Engineer: What surface does this 80-residue minibinder cover? Its target is a MarR family winged helix-turn-helix transcriptional regulator from Hyphomicrobiales.

Target: MSERSLNDYLAYVVAQTHRKLHGDLERELQAEGVSVEQWRMLEVLSGRNGLSMGEIADLVLMNHPALTKMTDRMVARGLVHRLPDPQDQRRVLVTITKLGFELFERVRERVEEQNSALEERLGHKGSADLRKLLGSVINLGEAGR

Starting binder: MSIKSLSKEERLKRFIEDVVEIIYDFLKVAGGKPSEESIKELKEHAKEIGAEYFGISPEEAEKAFKEAYKRALELLKEKQ

A model of the two together, with the target as the first chain:
């Protein structure tokens, strides 16, 4: 019987893929002084009236303690604000500032170029197939899916 | 660069600009006339921001809040 190595496990290959793509994007964003997670936060806040910390954590794929620290740094940079939720005073919303939106816009083109370069290397069919397969894995275990 | 390294005049100017944005976003989320309790809490939030990040006294922050609220209302009307 052939022994499986780590590279034979799909979860490990996905982890390696994440490390590669995330690392490449981090290096590209370094010149802008923005991490990948910070850019994701600016992106999800762009054009919105504000999101709770829980909503942001789900969207940017971060745990709450890490998100709190990152949000504190972004507030200190003037990229986002915290404000009380006018409809539930026990909740705090996070909003993007004018400066944050300008940074988002400046970085957006670079992120899109990096994504396009990856799609070109895979080919249009390869990229579409990969998205579909990854989507299927992400949705495993949902009723009626 | 730290905002607290700026002159008092520059800190106050930047504080007012940030508070205008905060109030504008607050009013957009409210979607209608916010409660007096919500406005009071927003004012206290602005005072906290002023003290923590800008070195602005509570009295200065309250004065700035009144002006910023008026400006945020004007912005909301212009963008509707």
């Amino acid at each position: 019987m052939s022994e499986r190595s780590l590279n034979d496990y799909l979860a490990y290959v996905v982890a390696q893929t994440h490390r590669k793509l995330h690392g490449d994007l981090e290096r590209e964003l370094q010149a802008e002084g923005v991490s990948v997670e910070q850019w994701r936060m600016l992106e999800v806040l762009s054009g919105r009236n504000g999101l709770s910390m829980g909503e942001i954590a789900d969207l940017v794929l971060m745990n709450h303690p890490a998100l709190t620290k990152m949000t504190d740094r972004m507030v200190a940079r003037g990229l986002v604000h915290r404000l009380p939720d006018p409809q539930d005073q026990r909740r705090v919303l996070v909003t993007i500032t004018k400066l944050g939106f300008e940074l988002f816009e400046r970085v957006r083109e670079r992120v899109e170029e990096q994504n396009s370069a990856l799609e070109e290397r895979l080919g249009h069919k390869g990229s579409a197939d990969l998205r579909k397969l990854l989507g299927s894995v992400i949705n495993l275990g949902e009723a009626g899916r | 660069m730290s905002i607290k390294s700026l002159s008092k005049e520059e800190r106050l100017k930047r504080f007012i600009e940030d508070v205008v944005e905060i109030i504008y976003d607050f009013l957009k989320v409210a979607g209608g006339k916010p409660s007096e309790e919500s406005i009071k809490e927003l004012k206290e939030h602005a005072k906290e921001i002023g003290a923590e990040y800008f070195g602005i006294s509570p009295e200065e922050a309250e004065k700035a809040f009144k002006e910023a609220y008026k400006r945020a209302l004007e912005l909301l009307k212009e963008k509707q």

Analyst: Mostly strands and neighbouring loops. The binder's first helix lies across target His81, Leu83, Pro86 and Thr95, and its second meets target Val75, Arg82 and Pro84. Every structure and binding effect here is computed by a model, not measured.

Engineer: In the binder, what are tryptophan in place of Asp25, asparagine in place of Lys28 and tyrosine in place of Ser38 likely to do to binding?

Analyst: Likely diminish it. Asp25 hydrogen-bonds to target Thr95, while the other two only graze the surface. Bulky rings may fit poorly here, but the candidate has no reliable placement to inspect.

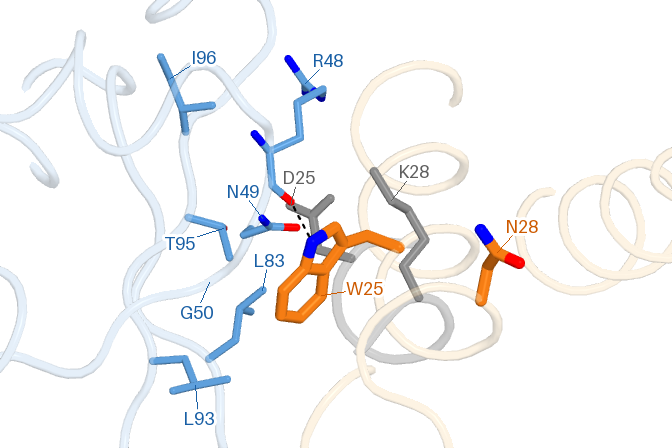
Tryptophan in place of Asp25 and asparagine in place of Lys28 near target Asn49 and Thr95, with old side chains gray, new ones orange and target residues blue. Throughout, dashed lines are the polar contacts of just the one model drawn; the text goes by what most predictions agree on, which may be fewer bonds.

Engineer: With tyrosine in place of both Asp25 and Lys28, and tryptophan in place of His45, does the binder become less sticky?

Analyst: Yes, it is predicted to. His45 rests against target Arg82 and Pro84 and hydrogen-bonds to the former's backbone. Crowding is again plausible, though the new contacts are too uncertain to tell.

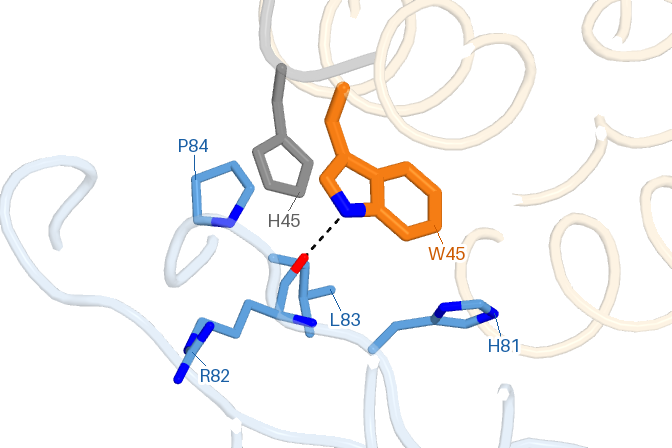
Tryptophan in place of His45, beside target Arg82 and Pro84.

Engineer: With glutamate in place of Ile22 and isoleucine in place of Val29, how does binding compare with the start?

Analyst: It is computed to be worse. Ile22 lies against target His81, and Val29 against target Asn49, Pro86 and Leu93. Burying a charge at 22 could be costly, but no dependable pose emerges to check that.

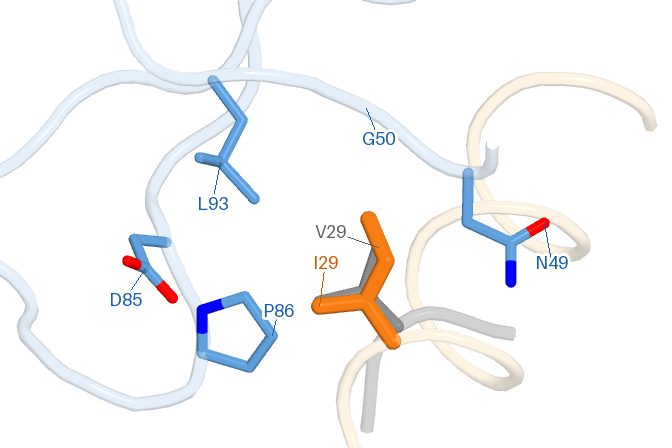
Isoleucine in place of Val29, near target Asn49, Pro86 and Leu93.

Engineer: What should phenylalanine in place of Ile3, tryptophan in place of Phe26 and arginine in place of Glu41 do to binding?

Analyst: Likely enhance it, making this the current lead. Trp26 keeps the packing on target Leu83 and Pro86, and its ring NH, which phenylalanine lacks, hydrogen-bonds to the backbone of target Pro84. Arg41 packs against and hydrogen-bonds to target Gln89, which Glu41 only brushes. Either could explain the gain; position 3 makes no lasting contact.

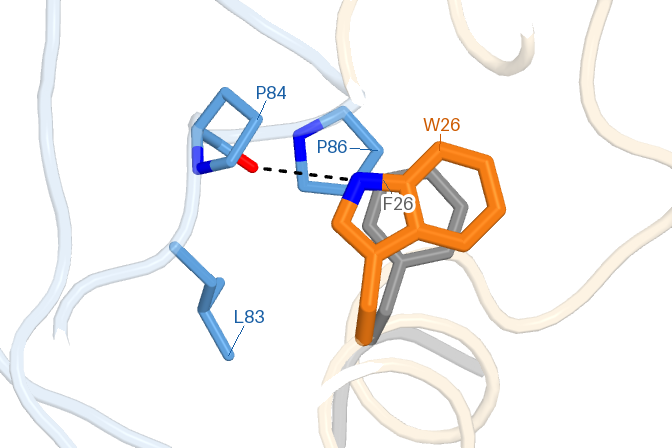
Tryptophan in place of Phe26, with target Leu83, Pro84 and Pro86.

Engineer: Do aspartate in place of Ser2 and leucine in place of Val29 make it less sticky?

Analyst: No, stickier by prediction, and both carry forward. Leu29 keeps target Asn49, Pro86 and Gln87 but leaves Leu93, and position 2 has no steady partner. Trp26 and Arg41 now pack against target Pro84, and Arg41 bonds to the backbone of target Gln89, so the benefit may be indirect.

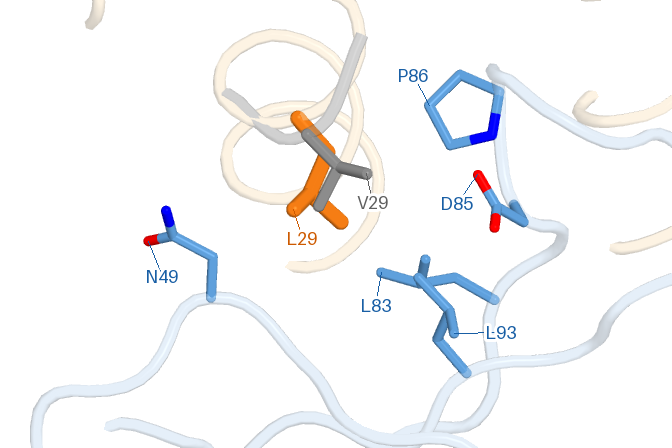
Leucine in place of Val29, among target Asn49, Pro86 and Leu93.

Engineer: How does a candidate with methionine in place of Leu29 and lysine in place of Arg41 compare with the current lead?

Analyst: It binds worse in the model. Met29 reaches additionally to target Leu83 and Thr95, but Lys41 lacks arginine's bond to the backbone of target Gln89. The binder shifts, and Glu21 loses its hydrogen bond to target His81. The added packing apparently fails to compensate.

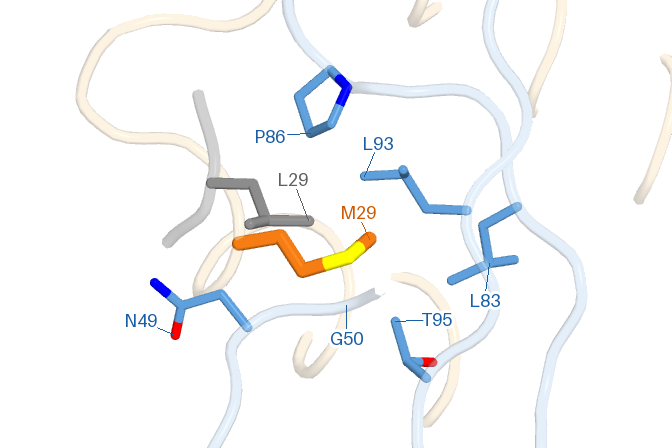
Methionine in place of Leu29, with target Asn49, Leu83, Pro86 and Thr95.

Engineer: What is the likely effect of alanine in place of Phe3, serine in place of Ile22 and asparagine in place of Leu29?

Analyst: Much weaker predicted binding. Ile22 covers target His81 and Leu83, and Leu29 covers target Asn49 and Pro86. Small or polar side chains probably sacrifice that hydrophobic packing, although the model cannot place this candidate with confidence.

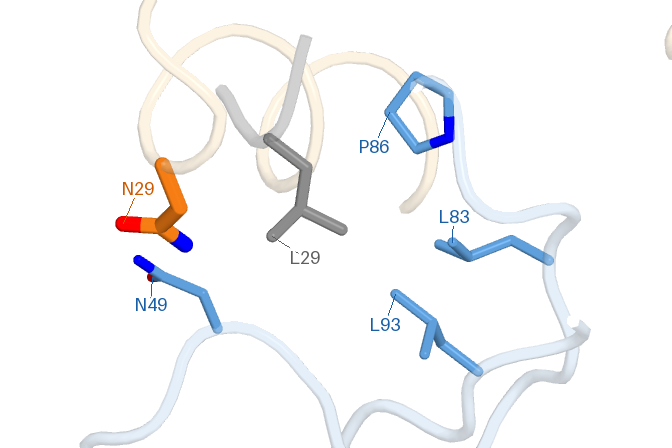
Asparagine in place of Leu29, laid onto the earlier design's pose, near target Asn49 and Pro86.

Engineer: Is the binder less sticky with glutamate in place of Met1, glutamine in place of Glu21 and leucine in place of His45?

Analyst: Yes, far less, as modelled. Gln21 gives up glutamate's hydrogen bonds to target His81 and the Lys98 backbone, and position 1 loses its backbone bond to target Ala76. Of histidine's partners, Leu45 keeps only target Leu83. Both helices lose attachments and the binder moves, so the blame cannot be divided.

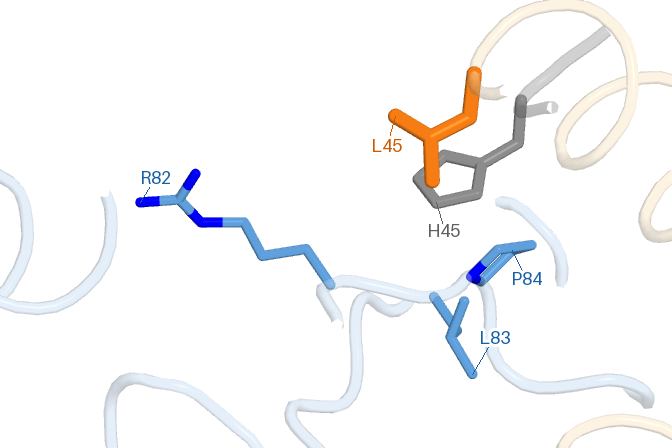
Leucine in place of His45, beside target Arg82, Leu83 and Pro84.

Engineer: With threonine in place of Asp25 and methionine in place of both Ser38 and His45, how does it compare?

Analyst: It is predicted to bind better and becomes the current lead. Thr25 settles against target Leu83 and Thr95, and Met38 against target Pro84 and Gln89, where their predecessors hardly touch the surface. Met45 loses histidine's hydrogen bond but still spans target Arg82, Leu83 and Pro84. The added nonpolar contact seems to outweigh the losses, which include Trp26's contact with target Leu83.

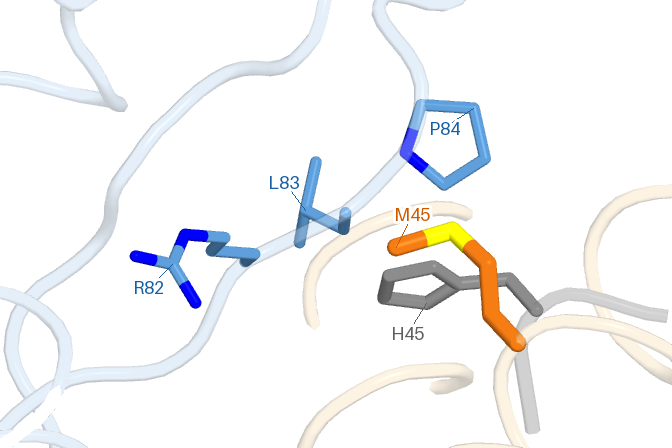
Methionine in place of His45, beside target Arg82, Leu83 and Pro84.

Engineer: What are leucine in place of Asp18, phenylalanine in place of Trp26 and glutamine in place of Leu29 likely to do to binding?

Analyst: Likely diminish it greatly. Phe26 still packs but cannot hydrogen-bond to target Pro84. Leu18 stays on target His81, while Glu21 lets go of it. Gln29 gains bonds to target Asn49 and Gln87, so new hydrogen bonds alone are no guarantee.

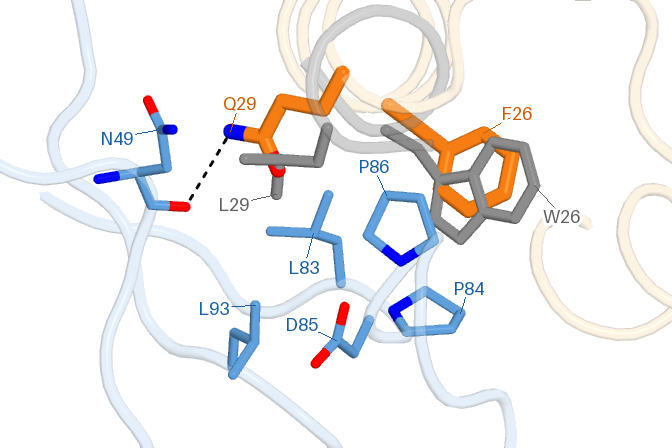
Phenylalanine in place of Trp26 and glutamine in place of Leu29, with target Asn49, Pro84 and Pro86.

Engineer: Does stickiness fall with histidine in place of Glu21, methionine in place of Trp26 and glycine in place of Ala30?

Analyst: Yes, it is expected to. The binder repositions, and His21 bonds to target Thr95 instead of His81 and Lys98. Met26 has no side-chain donor for the backbone of target Pro84, and Gly30 lacks the methyl group that rests on target Pro86. A new salt bridge from Arg14 to target Glu102 seems insufficient to offset this.

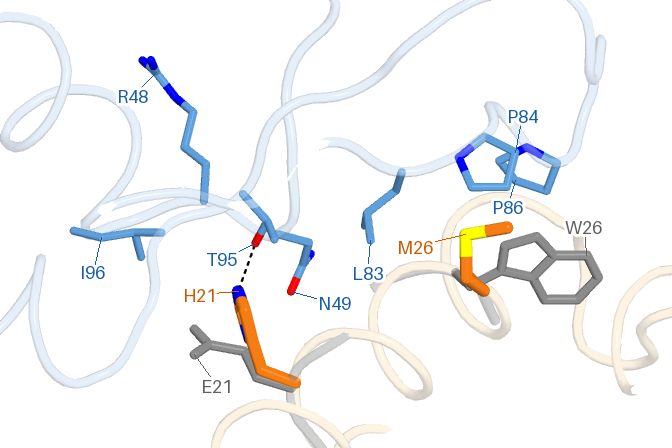
Histidine in place of Glu21 and methionine in place of Trp26, with the old binder laid onto the new pose, near target Pro84, Pro86 and Thr95.

Engineer: With just phenylalanine in place of Ile49, how does it compare with the current lead?

Analyst: It is computed to bind better, and the replacement stays. Ile49 has no stable contact, whereas the ring reaches from the second helix to target Val75, a natural hydrophobic partner. Met38 moves from target Pro84 to Pro86, Trp26 regains target Leu83, and Met45 adds target Val92. This gain belongs to one replacement, though it may work partly through those adjustments.

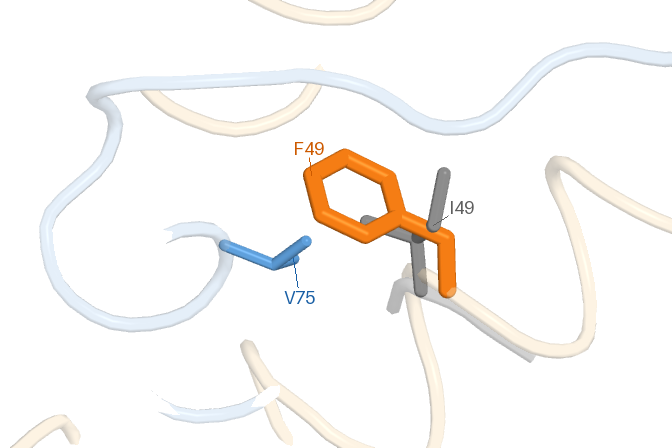
Phenylalanine in place of Ile49, next to target Val75.

Engineer: What should glutamine in place of both Ile22 and Leu29, with isoleucine in place of Leu42, do to binding?

Analyst: Likely weaken it sharply. Gln22 loses target Leu83, and Gln29 stops packing against target Asn49 and Pro86. Ile42 keeps target Pro84 and adds Leu83, but the binder shifts, taking Asp18 and Glu21 off target His81. Polar amides probably suit this face of the first helix poorly.

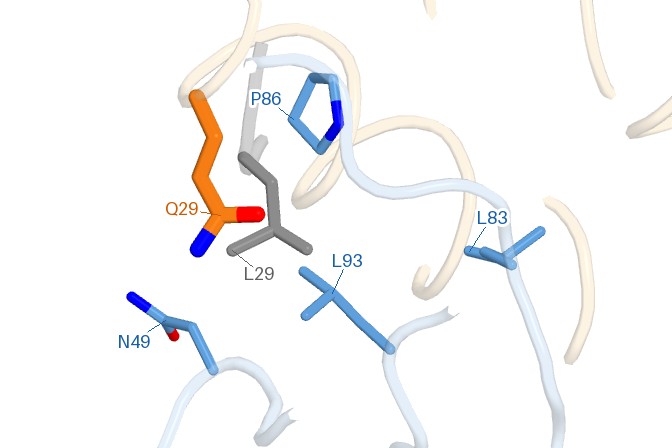
Glutamine in place of Leu29, near target Asn49, Leu83 and Pro86.

Engineer: Is it less sticky with asparagine in place of Glu21, isoleucine in place of Leu29 and glutamine in place of Met45?

Analyst: Yes, according to the prediction. The shorter Asn21 holds target His81 but misses Thr97 and Lys98. Gln45 bonds to the backbone of target Arg82, yet its packing shrinks to target Pro84. Ile29 keeps leucine's partners, so the other replacements are likelier causes.

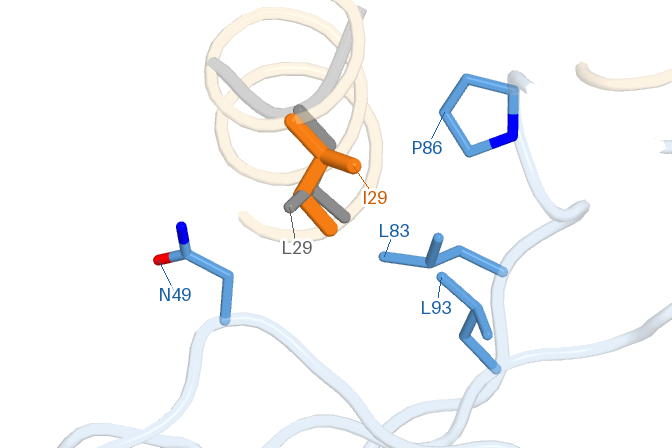
Isoleucine in place of Leu29, near target Asn49 and Pro86.

Engineer: How does it compare with glutamate in place of Asp18, threonine in place of Glu37 and tryptophan in place of Tyr53?

Analyst: Modelled binding is worse. Glu18 gains a hydrogen bond to target His81 as Glu21 loses its own, and Trp53 extends to target Asp72 as Phe49 loses target Val75. The larger side chains may displace useful neighbours. Position 37 only skims target Gln89 either way.

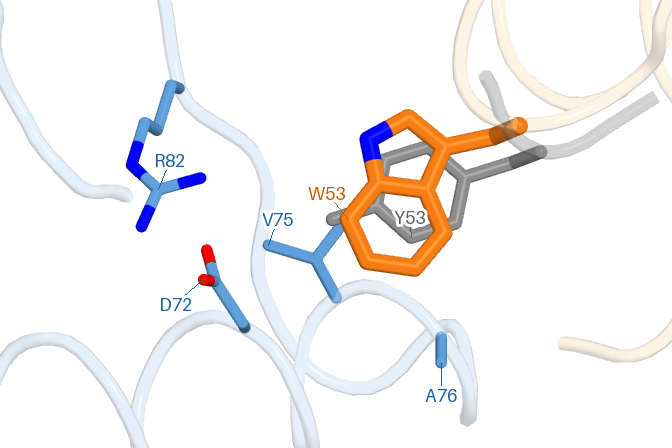
Tryptophan in place of Tyr53, with target Asp72, Val75 and Ala76.

Engineer: What are threonine in place of Asp18, glutamine in place of Leu29 and serine in place of Arg41 likely to do to binding?

Analyst: Likely reduce it greatly. Serine is probably too short to bridge target Pro84 and Gln89 as Arg41 does, and the other replacements may disturb packing at target His81 and Pro86. Without a trustworthy pose, that remains inference.

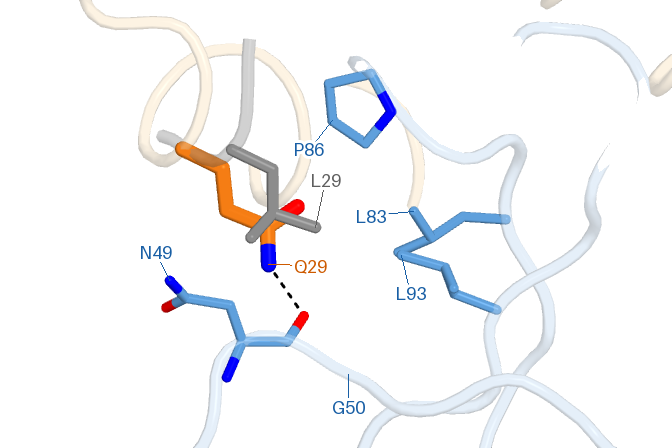
Glutamine in place of Leu29, among target Asn49, Gly50 and Pro86.

Engineer: Which design comes out best, and what does this target want from a binder?

Analyst: The candidate that adds Phe49, which also carries Asp2, Phe3, Thr25, Trp26, Leu29, Met38, Arg41 and Met45. It is predicted to bind far better than the start, with a confidently modelled interface.

Final binder: MDFKSLSKEERLKRFIEDVVEIIYTWLKLAGGKPSEEMIKRLKEMAKEFGAEYFGISPEEAEKAFKEAYKRALELLKEKQ

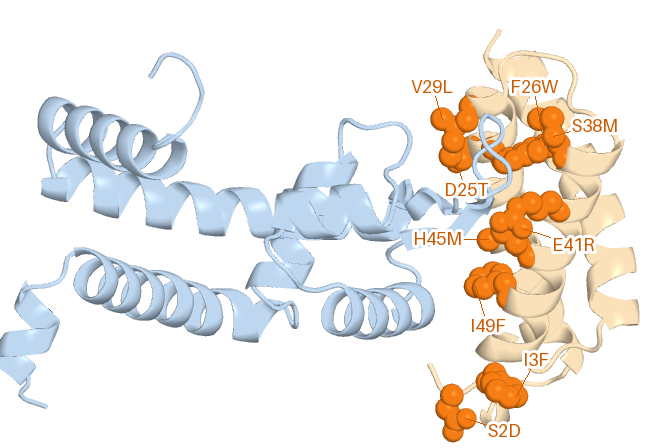
The whole final complex, with the target pale blue, the binder pale orange and side chains that differ from the start as orange spheres.

Analyst: The predictions favor nonpolar cover over target Leu83, Pro84 and Pro86, secured by well-placed hydrogen bonds. On the binder's first helix, that means hydrophobic Ile22 and Leu29, compact Thr25 and Ala30, and Trp26 to pack and bond to the target backbone. Glu21 supplies a long acceptor linking target His81 and Lys98, with the short Asp18 alongside.

On the second helix, they favor flexible methionines at 38 and 45, Leu42 on target Pro84, Arg41 reaching target Gln89, and aromatic Phe49 beside Tyr53 on target Val75. They disfavor candidates with polar residues at 22 or 29, shorter ones at 21, 26 or 41, or changes that pull Glu21 from target His81. Only Phe49 is tested alone, so the other preferences are inferred from contacts and combined replacements.